The target is a biotin/lipoyl attachment protein, or one domain of it: MTVSIQMAGNLWKVHVKAGDQIEKGQEVAILESMKMEIPIVADRSGIVKEVKKKEGDFVNEGDVLLELSNSTQ

The starting binder is a nanobody, numbered sequentially along its chain rather than by an antibody scheme: QVQLQESGGGLVQAGGSLRLSCAASGSIDSNTVMGWYRQAPGKQRELVAVIWRGRSGSADSVKGRFTISRDNAKNTVYLQMDSLRPEDTAVYYCNAIVLGDTVEKYWGQGTQVTVSS

Co-folded model of the target and the binder:
Amino acid sequence: MTVSIQMAGNLWKVHVKAGDQIEKGQEVAILESMKMEIPIVADRSGIVKEVKKKEGDFVNEGDVLLELSNSTQ
Amino acid sequence: QVQLQESGGGLVQAGGSLRLSCAASGSIDSNTVMGWYRQAPGKQRELVAVIWRGRSGSADSVKGRFTISRDNAKNTVYLQMDSLRPEDTAVYYCNAIVLGDTVEKYWGQGTQVTVSS
């Protein structure tokens, strides 16, 4: 299961790390796109298995940000 | 649900102008990220301009030449393209990202812009 980047930009902040529980609707990162700080919101609950991108990376729509374990919530 | 319909593409000489329109069916609000992407043959689709919560911006490659705007009364987003160059030739796509308790993403079908030298 994954949480993916919704639009192109620079990954300005990542709020979560491996092991964290996240909830559907939670802001998990901030994308800087064209000088706007646009939230990246989780579309599913789960435990973060791996964060696939780091702060400062340029990212494209569809890139995987988070790999999740199966959700128990 | 949102459906997006682009229009306004065509053939134009270098140095010319075009205005693209993206009419949205359904409700979009200021917390909807609206954007224009383009894809030239053999290249990856790239973000060109975005407007969100009353703020707007454009990619460095088109800065000063392309301006995104939004008319909430007409539920329509525009891309004004000035000083067009042959390298602006691409299919232009309108995109909406509705931010809420889920994230919903919508694309238009695209409109071709061809800039002749």

The site is largely hydrophobic. Target M36, I38, P39 and V41 lie in strands, M7 and M34 in loops, and polar Q6, K24, K35, D43 and E61 in loops alongside them. All structures and shifts in binding here are computed, not measured. Each design alters the template, meaning the best binder so far.

What does D101→K, a charge reversal in CDR3, do? It is predicted to be tolerated, and the template stays. D101 only grazes target K24 and G25. K101 makes a backbone-to-backbone hydrogen bond with target G25, while binder R45 loses its salt bridge to target E61, so gain and loss may cancel.

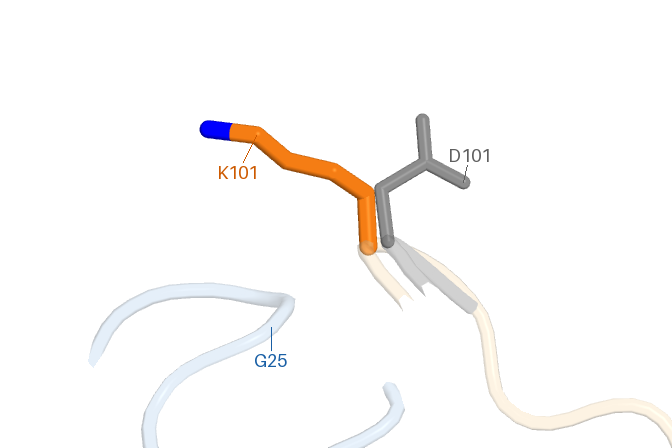
D101→K near target G25, with the old side chain gray, the new one orange and target residues blue. The close-ups each come from a single predicted structure, whose polar contacts are dashed; a bond that most other predictions lack is treated as absent in the text.

How does W52→F in CDR2 fare? It ranks higher and becomes the template. Both rings rest on target I38 and P39, so the smaller, nonpolar ring may simply fit better. Elsewhere, binder V103 gains target D43, while binder R45 and L47 lose target E61 and A8, respectively.

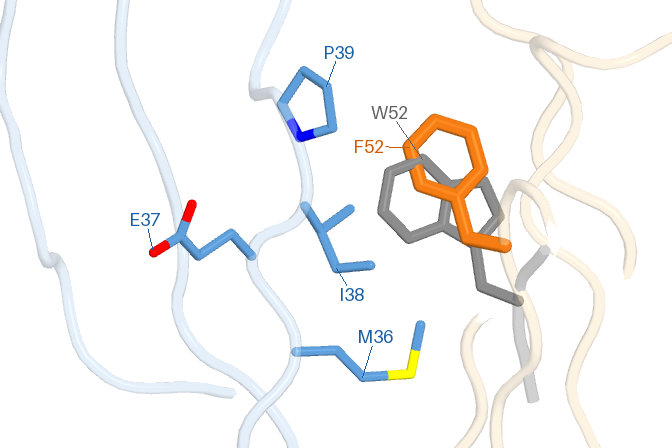
W52→F beside target M36, E37, I38 and P39.

What about V33→A in CDR1? Computed binding goes down sharply, and the model cannot place the binder reliably. V33 lies against target I38, and removing its two methyl groups probably leaves a gap in the hydrophobic interface.

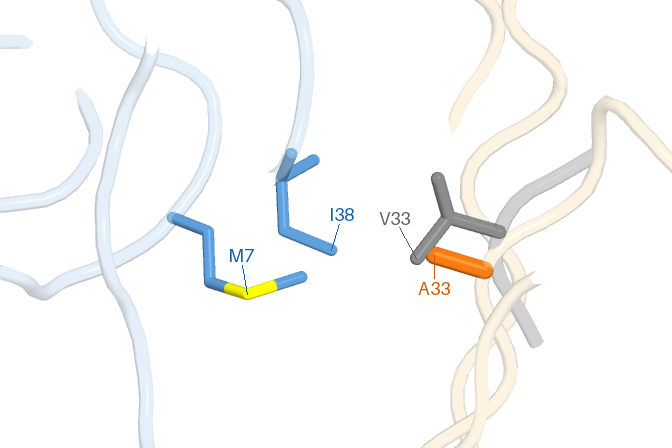
V33→A with target M7 and I38.

What follows from R55→G + D101→K, in CDR2 and CDR3? The pair is predicted to be advantageous and is carried forward. Position 55 goes from brushing target K35 and M36 to brushing only M36, and position 101 keeps its faint contacts. Binder K105 newly leans on target Q6. These small shifts do not clearly explain the gain, and neither change can claim it alone.

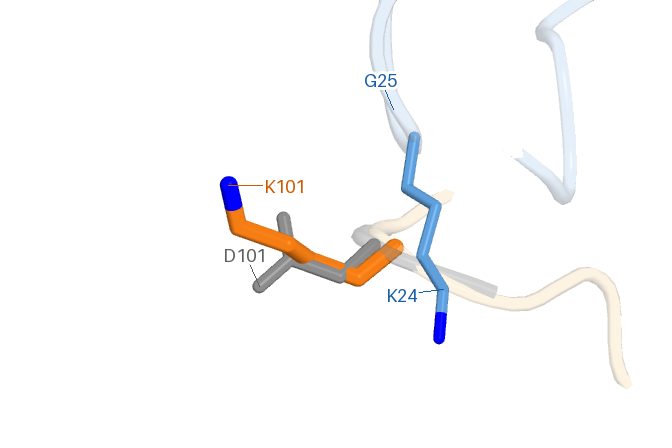
D101→K near target K24 and G25.

How does the binder respond to V50→L + F52→K in CDR2? By the model, it is far less likely to bind. L50 extends beyond target M34 to M7 and M36, while K52 leaves target P39 for M36 and I38. Binder K105 also loses target Q6. A charge among hydrophobic side chains may be costly, though crowding by leucine could contribute.

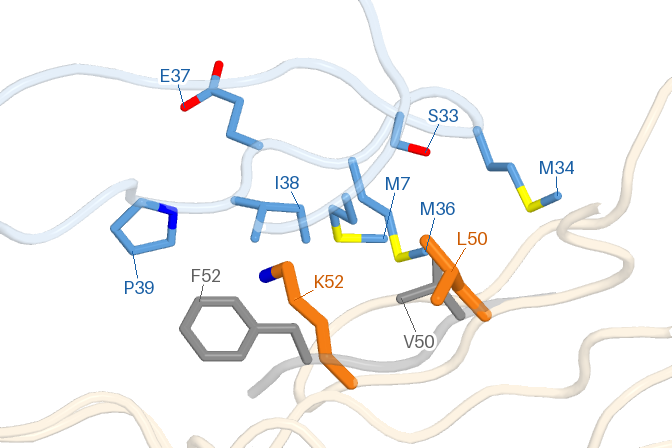
V50→L + F52→K among target M7, M34, M36, I38 and P39.

Where does V33→I + F52→Y + G57→R + K105→T lead? It ranks much lower, with no dependable binding position. In the template, CDR3's K105 forms a salt bridge with target E61 and a hydrogen bond to the backbone of target Q6. Threonine cannot supply that salt bridge, and more bulk at 33 or 57 may crowd the interface, but the effects cannot be separated.

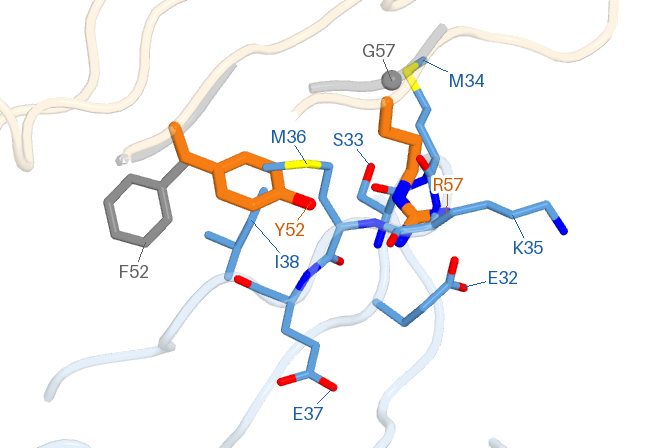
F52→Y + G57→R laid onto the template's pose, near target M34, K35, M36 and I38.

And F52→Y alone? Computed binding holds about level, so F52 stays. Tyrosine meets target P39 just as phenylalanine does. Its hydroxyl seems to be accommodated, which points to the other changes, or their combination, as the previous design's problem.

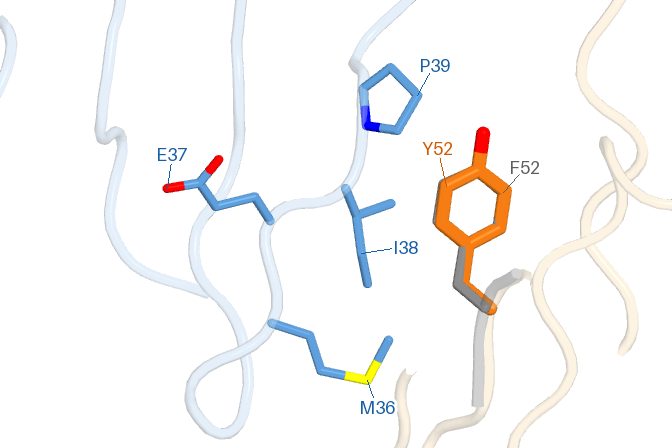
F52→Y beside target M36, I38 and P39.

What happens with G55→Y in CDR2? It is predicted to be damaging. Glycine scarcely reaches target M36, whereas tyrosine settles against it. The contacts do not explain the drop, but they show that touching more of the target need not help.

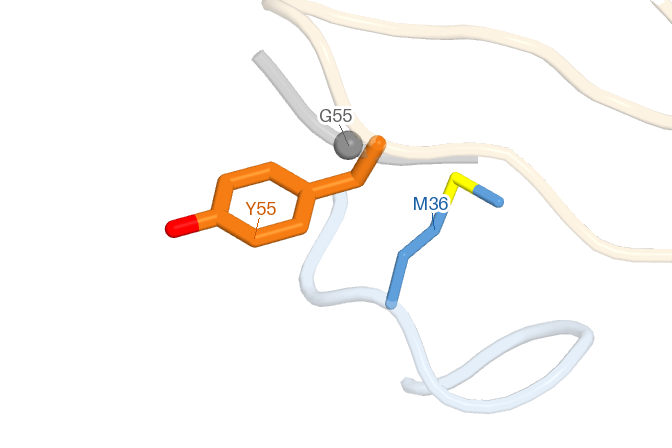
G55→Y with target M36.

How about G57→E + L99→M, in CDR2 and CDR3? This design ranks lower. M99 keeps leucine's contacts with target P39 and V41, while E57 presses on target M34 and M36, which glycine only skims. A carboxylate against methionines is a plausible cost, as is the greater flexibility of M99.

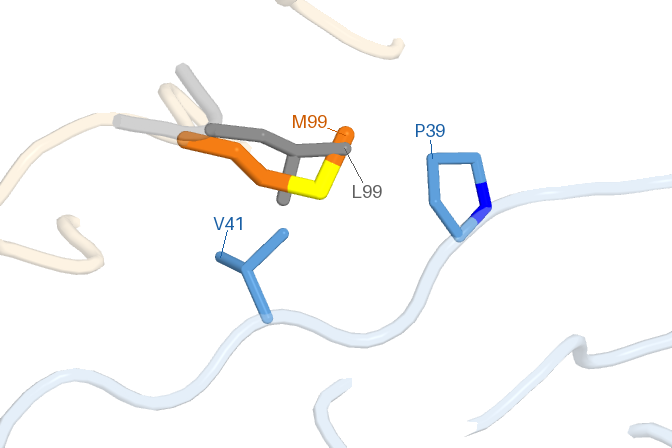
L99→M beside target P39 and V41.

What comes of reworking CDR2 with V50→T + I51→V + G55→R + G57→P? Computed binding falls steeply, and the model finds no convincing complex. Threonine puts a hydroxyl where valine meets target M34, and proline restricts a backbone that glycine leaves free. Either could matter. Positions 51 and 55 have only marginal contact with target M36 in the template.

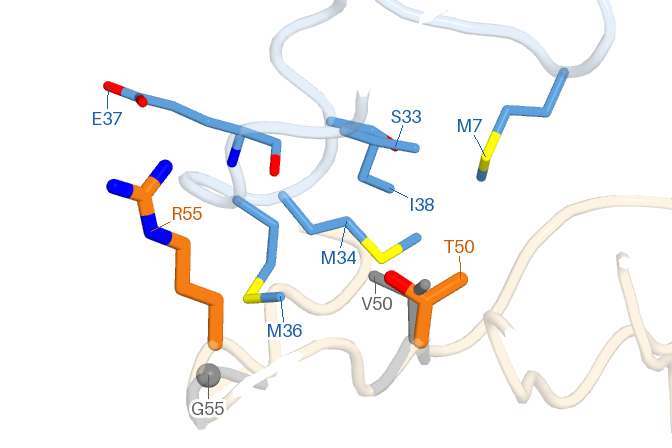
V50→T + G55→R laid onto the template's pose, near target M7, M34, M36 and I38.

Does I97→L in CDR3 make a difference? The model finds it more likely to bind, and it becomes the template. Isoleucine contacts target M7, while leucine contacts both M7 and Q6. The two are equal in size, so moving the branch farther from the backbone seems to improve the fit.

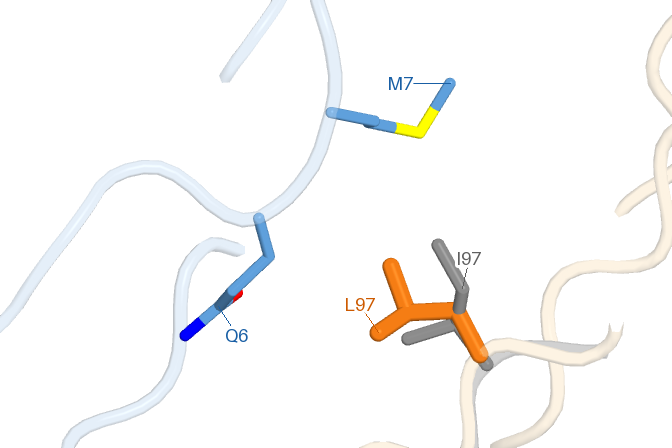
I97→L with target Q6 and M7.

What is the effect of G55→R + T102→S, in CDR2 and CDR3? The ranking hardly moves, and the template is unchanged. R55 lies along target M36, and position 102 trades a glancing contact with target D43 for one with K24. Both positions look peripheral.

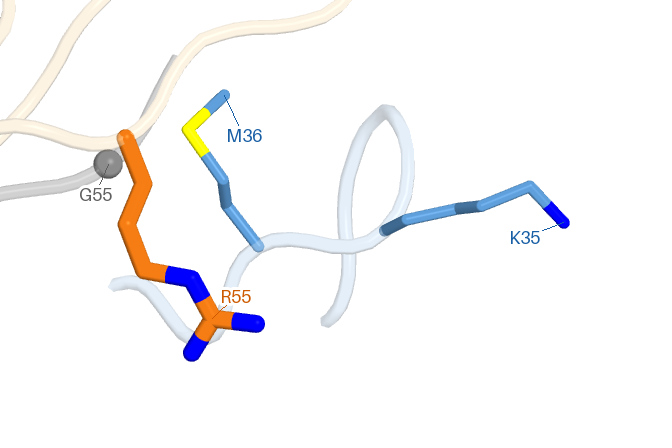
G55→R near target K35 and M36.

How does V50→I + F52→M turn out? Computed binding goes down. I50 adds target M7 and S33 to valine's M34 and M36, but M52 gives up target I38 and P39 for M36. Losing the ring may outweigh the added contacts, or isoleucine may be too large.

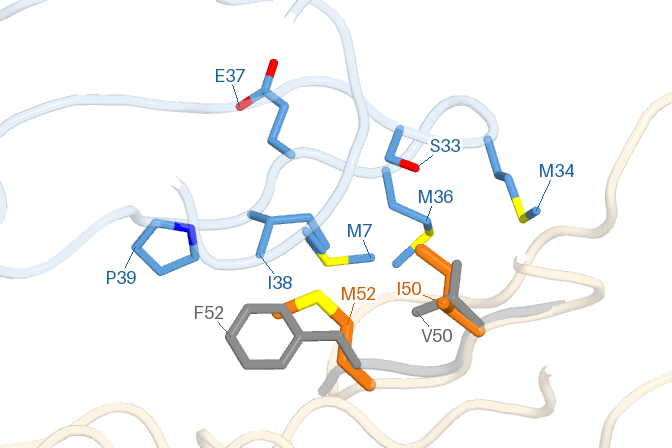
V50→I + F52→M among target M7, S33, M34, M36, I38 and P39.

What does G55→R do by itself? It is predicted to be neutral and is not adopted. Arginine gains contact with target M36 as binder K105 loses some with target Q6. Since both glycine and arginine serve here while tyrosine ranks lower, a bulky, rigid ring may be what this position resists.

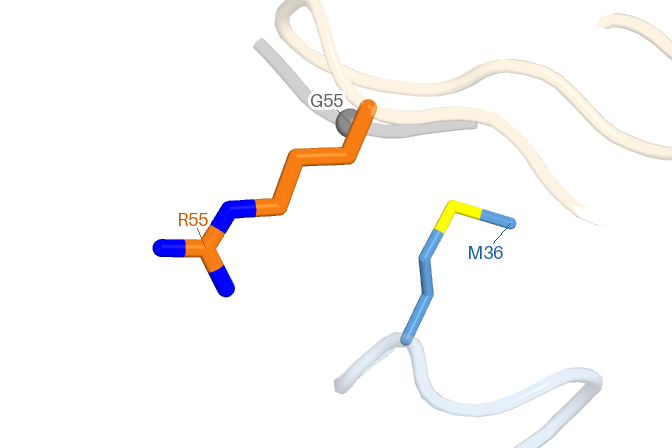
G55→R with target M36.

What about F52→M + T102→D? The pair is predicted to be severely damaging. M52 retains target I38 and P39 and adds M36, while D102 replaces a faint touch on target D43 with a salt bridge to K24. The contacts alone do not account for the fall. Both designs with M52 rank lower, hinting that a flexible chain substitutes poorly for the ring, though aspartate may carry its own cost.

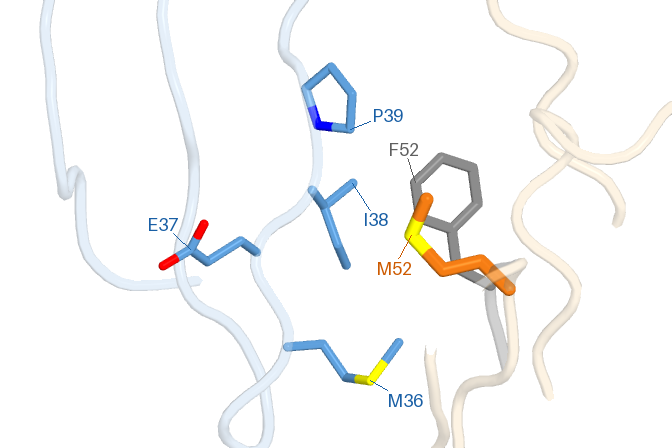
F52→M beside target M36, I38 and P39.

How does S30→R + I51→L + G55→R + V98→I, spanning all three CDRs, compare? It ranks higher and takes over as the template. Positions 30 and 98 have no lasting target contact before or after, position 51 still grazes target M36, and R55 brushes target K35 and M36. G55→R alone is neutral, so the gain probably involves the others, perhaps through loop shape, but no direct contact explains it.

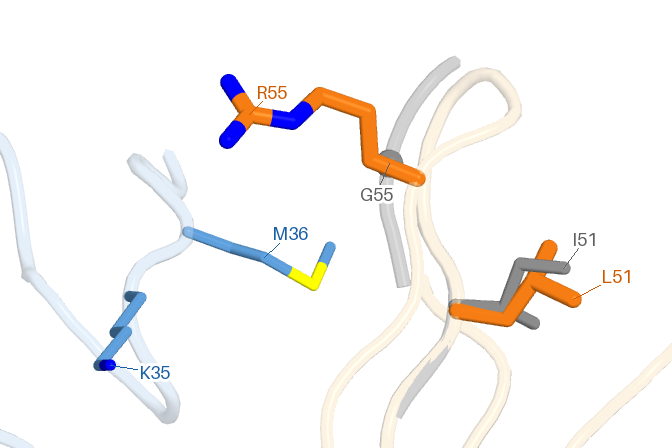
G55→R + I51→L near target K35 and M36.

What does A59→P in CDR2 bring? The design is less likely to bind, by the model. Proline sits more closely on target M34, binder R55 gains a hydrogen bond to the backbone of target K35, and binder K63 no longer lies near that like-charged lysine. All of this looks favorable, so the cost may lie in proline's constraint on the backbone.

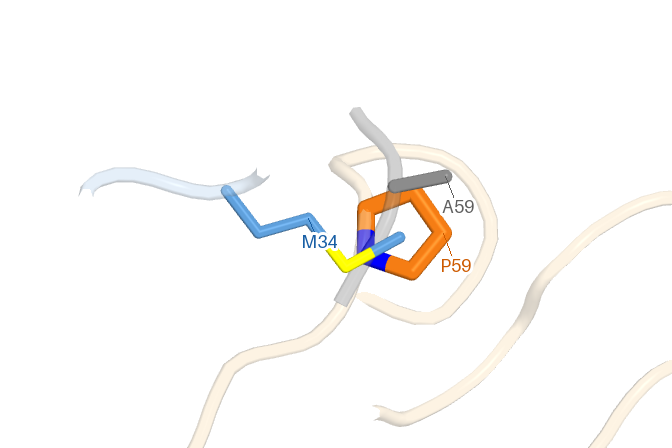
A59→P with target M34.

And G57→L + S58→N in CDR2? Computed binding drops heavily, leaving the binder's placement uncertain. In the template, G57 skims target M34 and M36, and S58 skims M34. Every design that replaces G57 ranks lower, suggesting a need for little bulk or a flexible backbone, although it is never replaced alone.

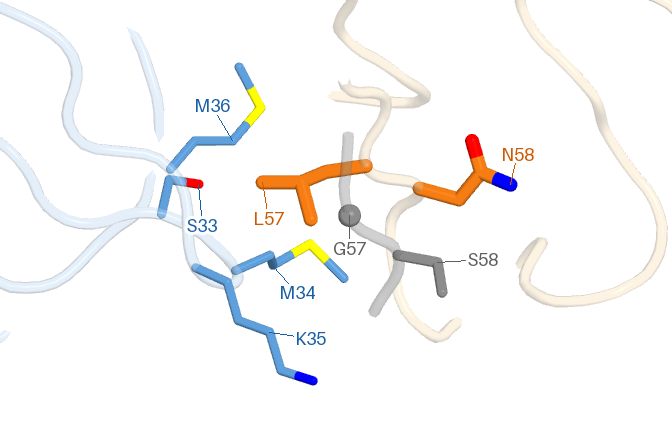
G57→L + S58→N near target S33, M34, K35 and M36.

The best design overall carries S30→R + I51→L + W52→F + I97→L + V98→I + D101→K, with position 55 back to arginine. It ranks far above the start, and its interface is predicted with confidence: QVQLQESGGGLVQAGGSLRLSCAASGSIDRNTVMGWYRQAPGKQRELVAVLFRGRSGSADSVKGRFTISRDNAKNTVYLQMDSLRPEDTAVYYCNALILGKTVEKYWGQGTQVTVSS

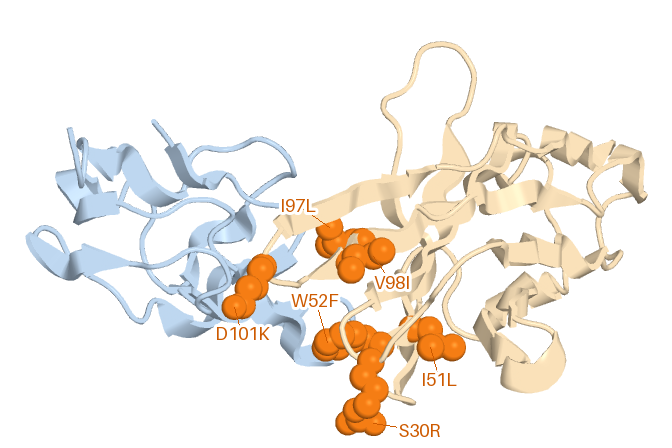
The final complex, with the target pale blue, the binder pale orange and the side chains that differ from the start as orange spheres.

For this target, the predictions favor a closely fitted hydrophobic surface. Binder V33 covers target I38, and framework L47 and CDR2's V50 cover target M34, with V50 also reaching M36. Phenylalanine at 52 rests on target I38 and P39, and tyrosine does about as well. In CDR3, leucine at 97 suits target Q6 and M7, L99 meets target P39 and V41, and V103 meets target Q6 and D43. Positive side chains at binder 45 and 105 pair with target E61, and K105 also bonds to the backbone of target Q6.

The predictions argue against alanine at binder 33, tyrosine at 55 and proline at 59. Less directly, since the evidence comes from combined changes, they favor keeping V50, G57 and a ring at 52. Binder 55 and 101 accept a positive charge, but an extra contact or salt bridge at the edge is no assurance of better predicted binding.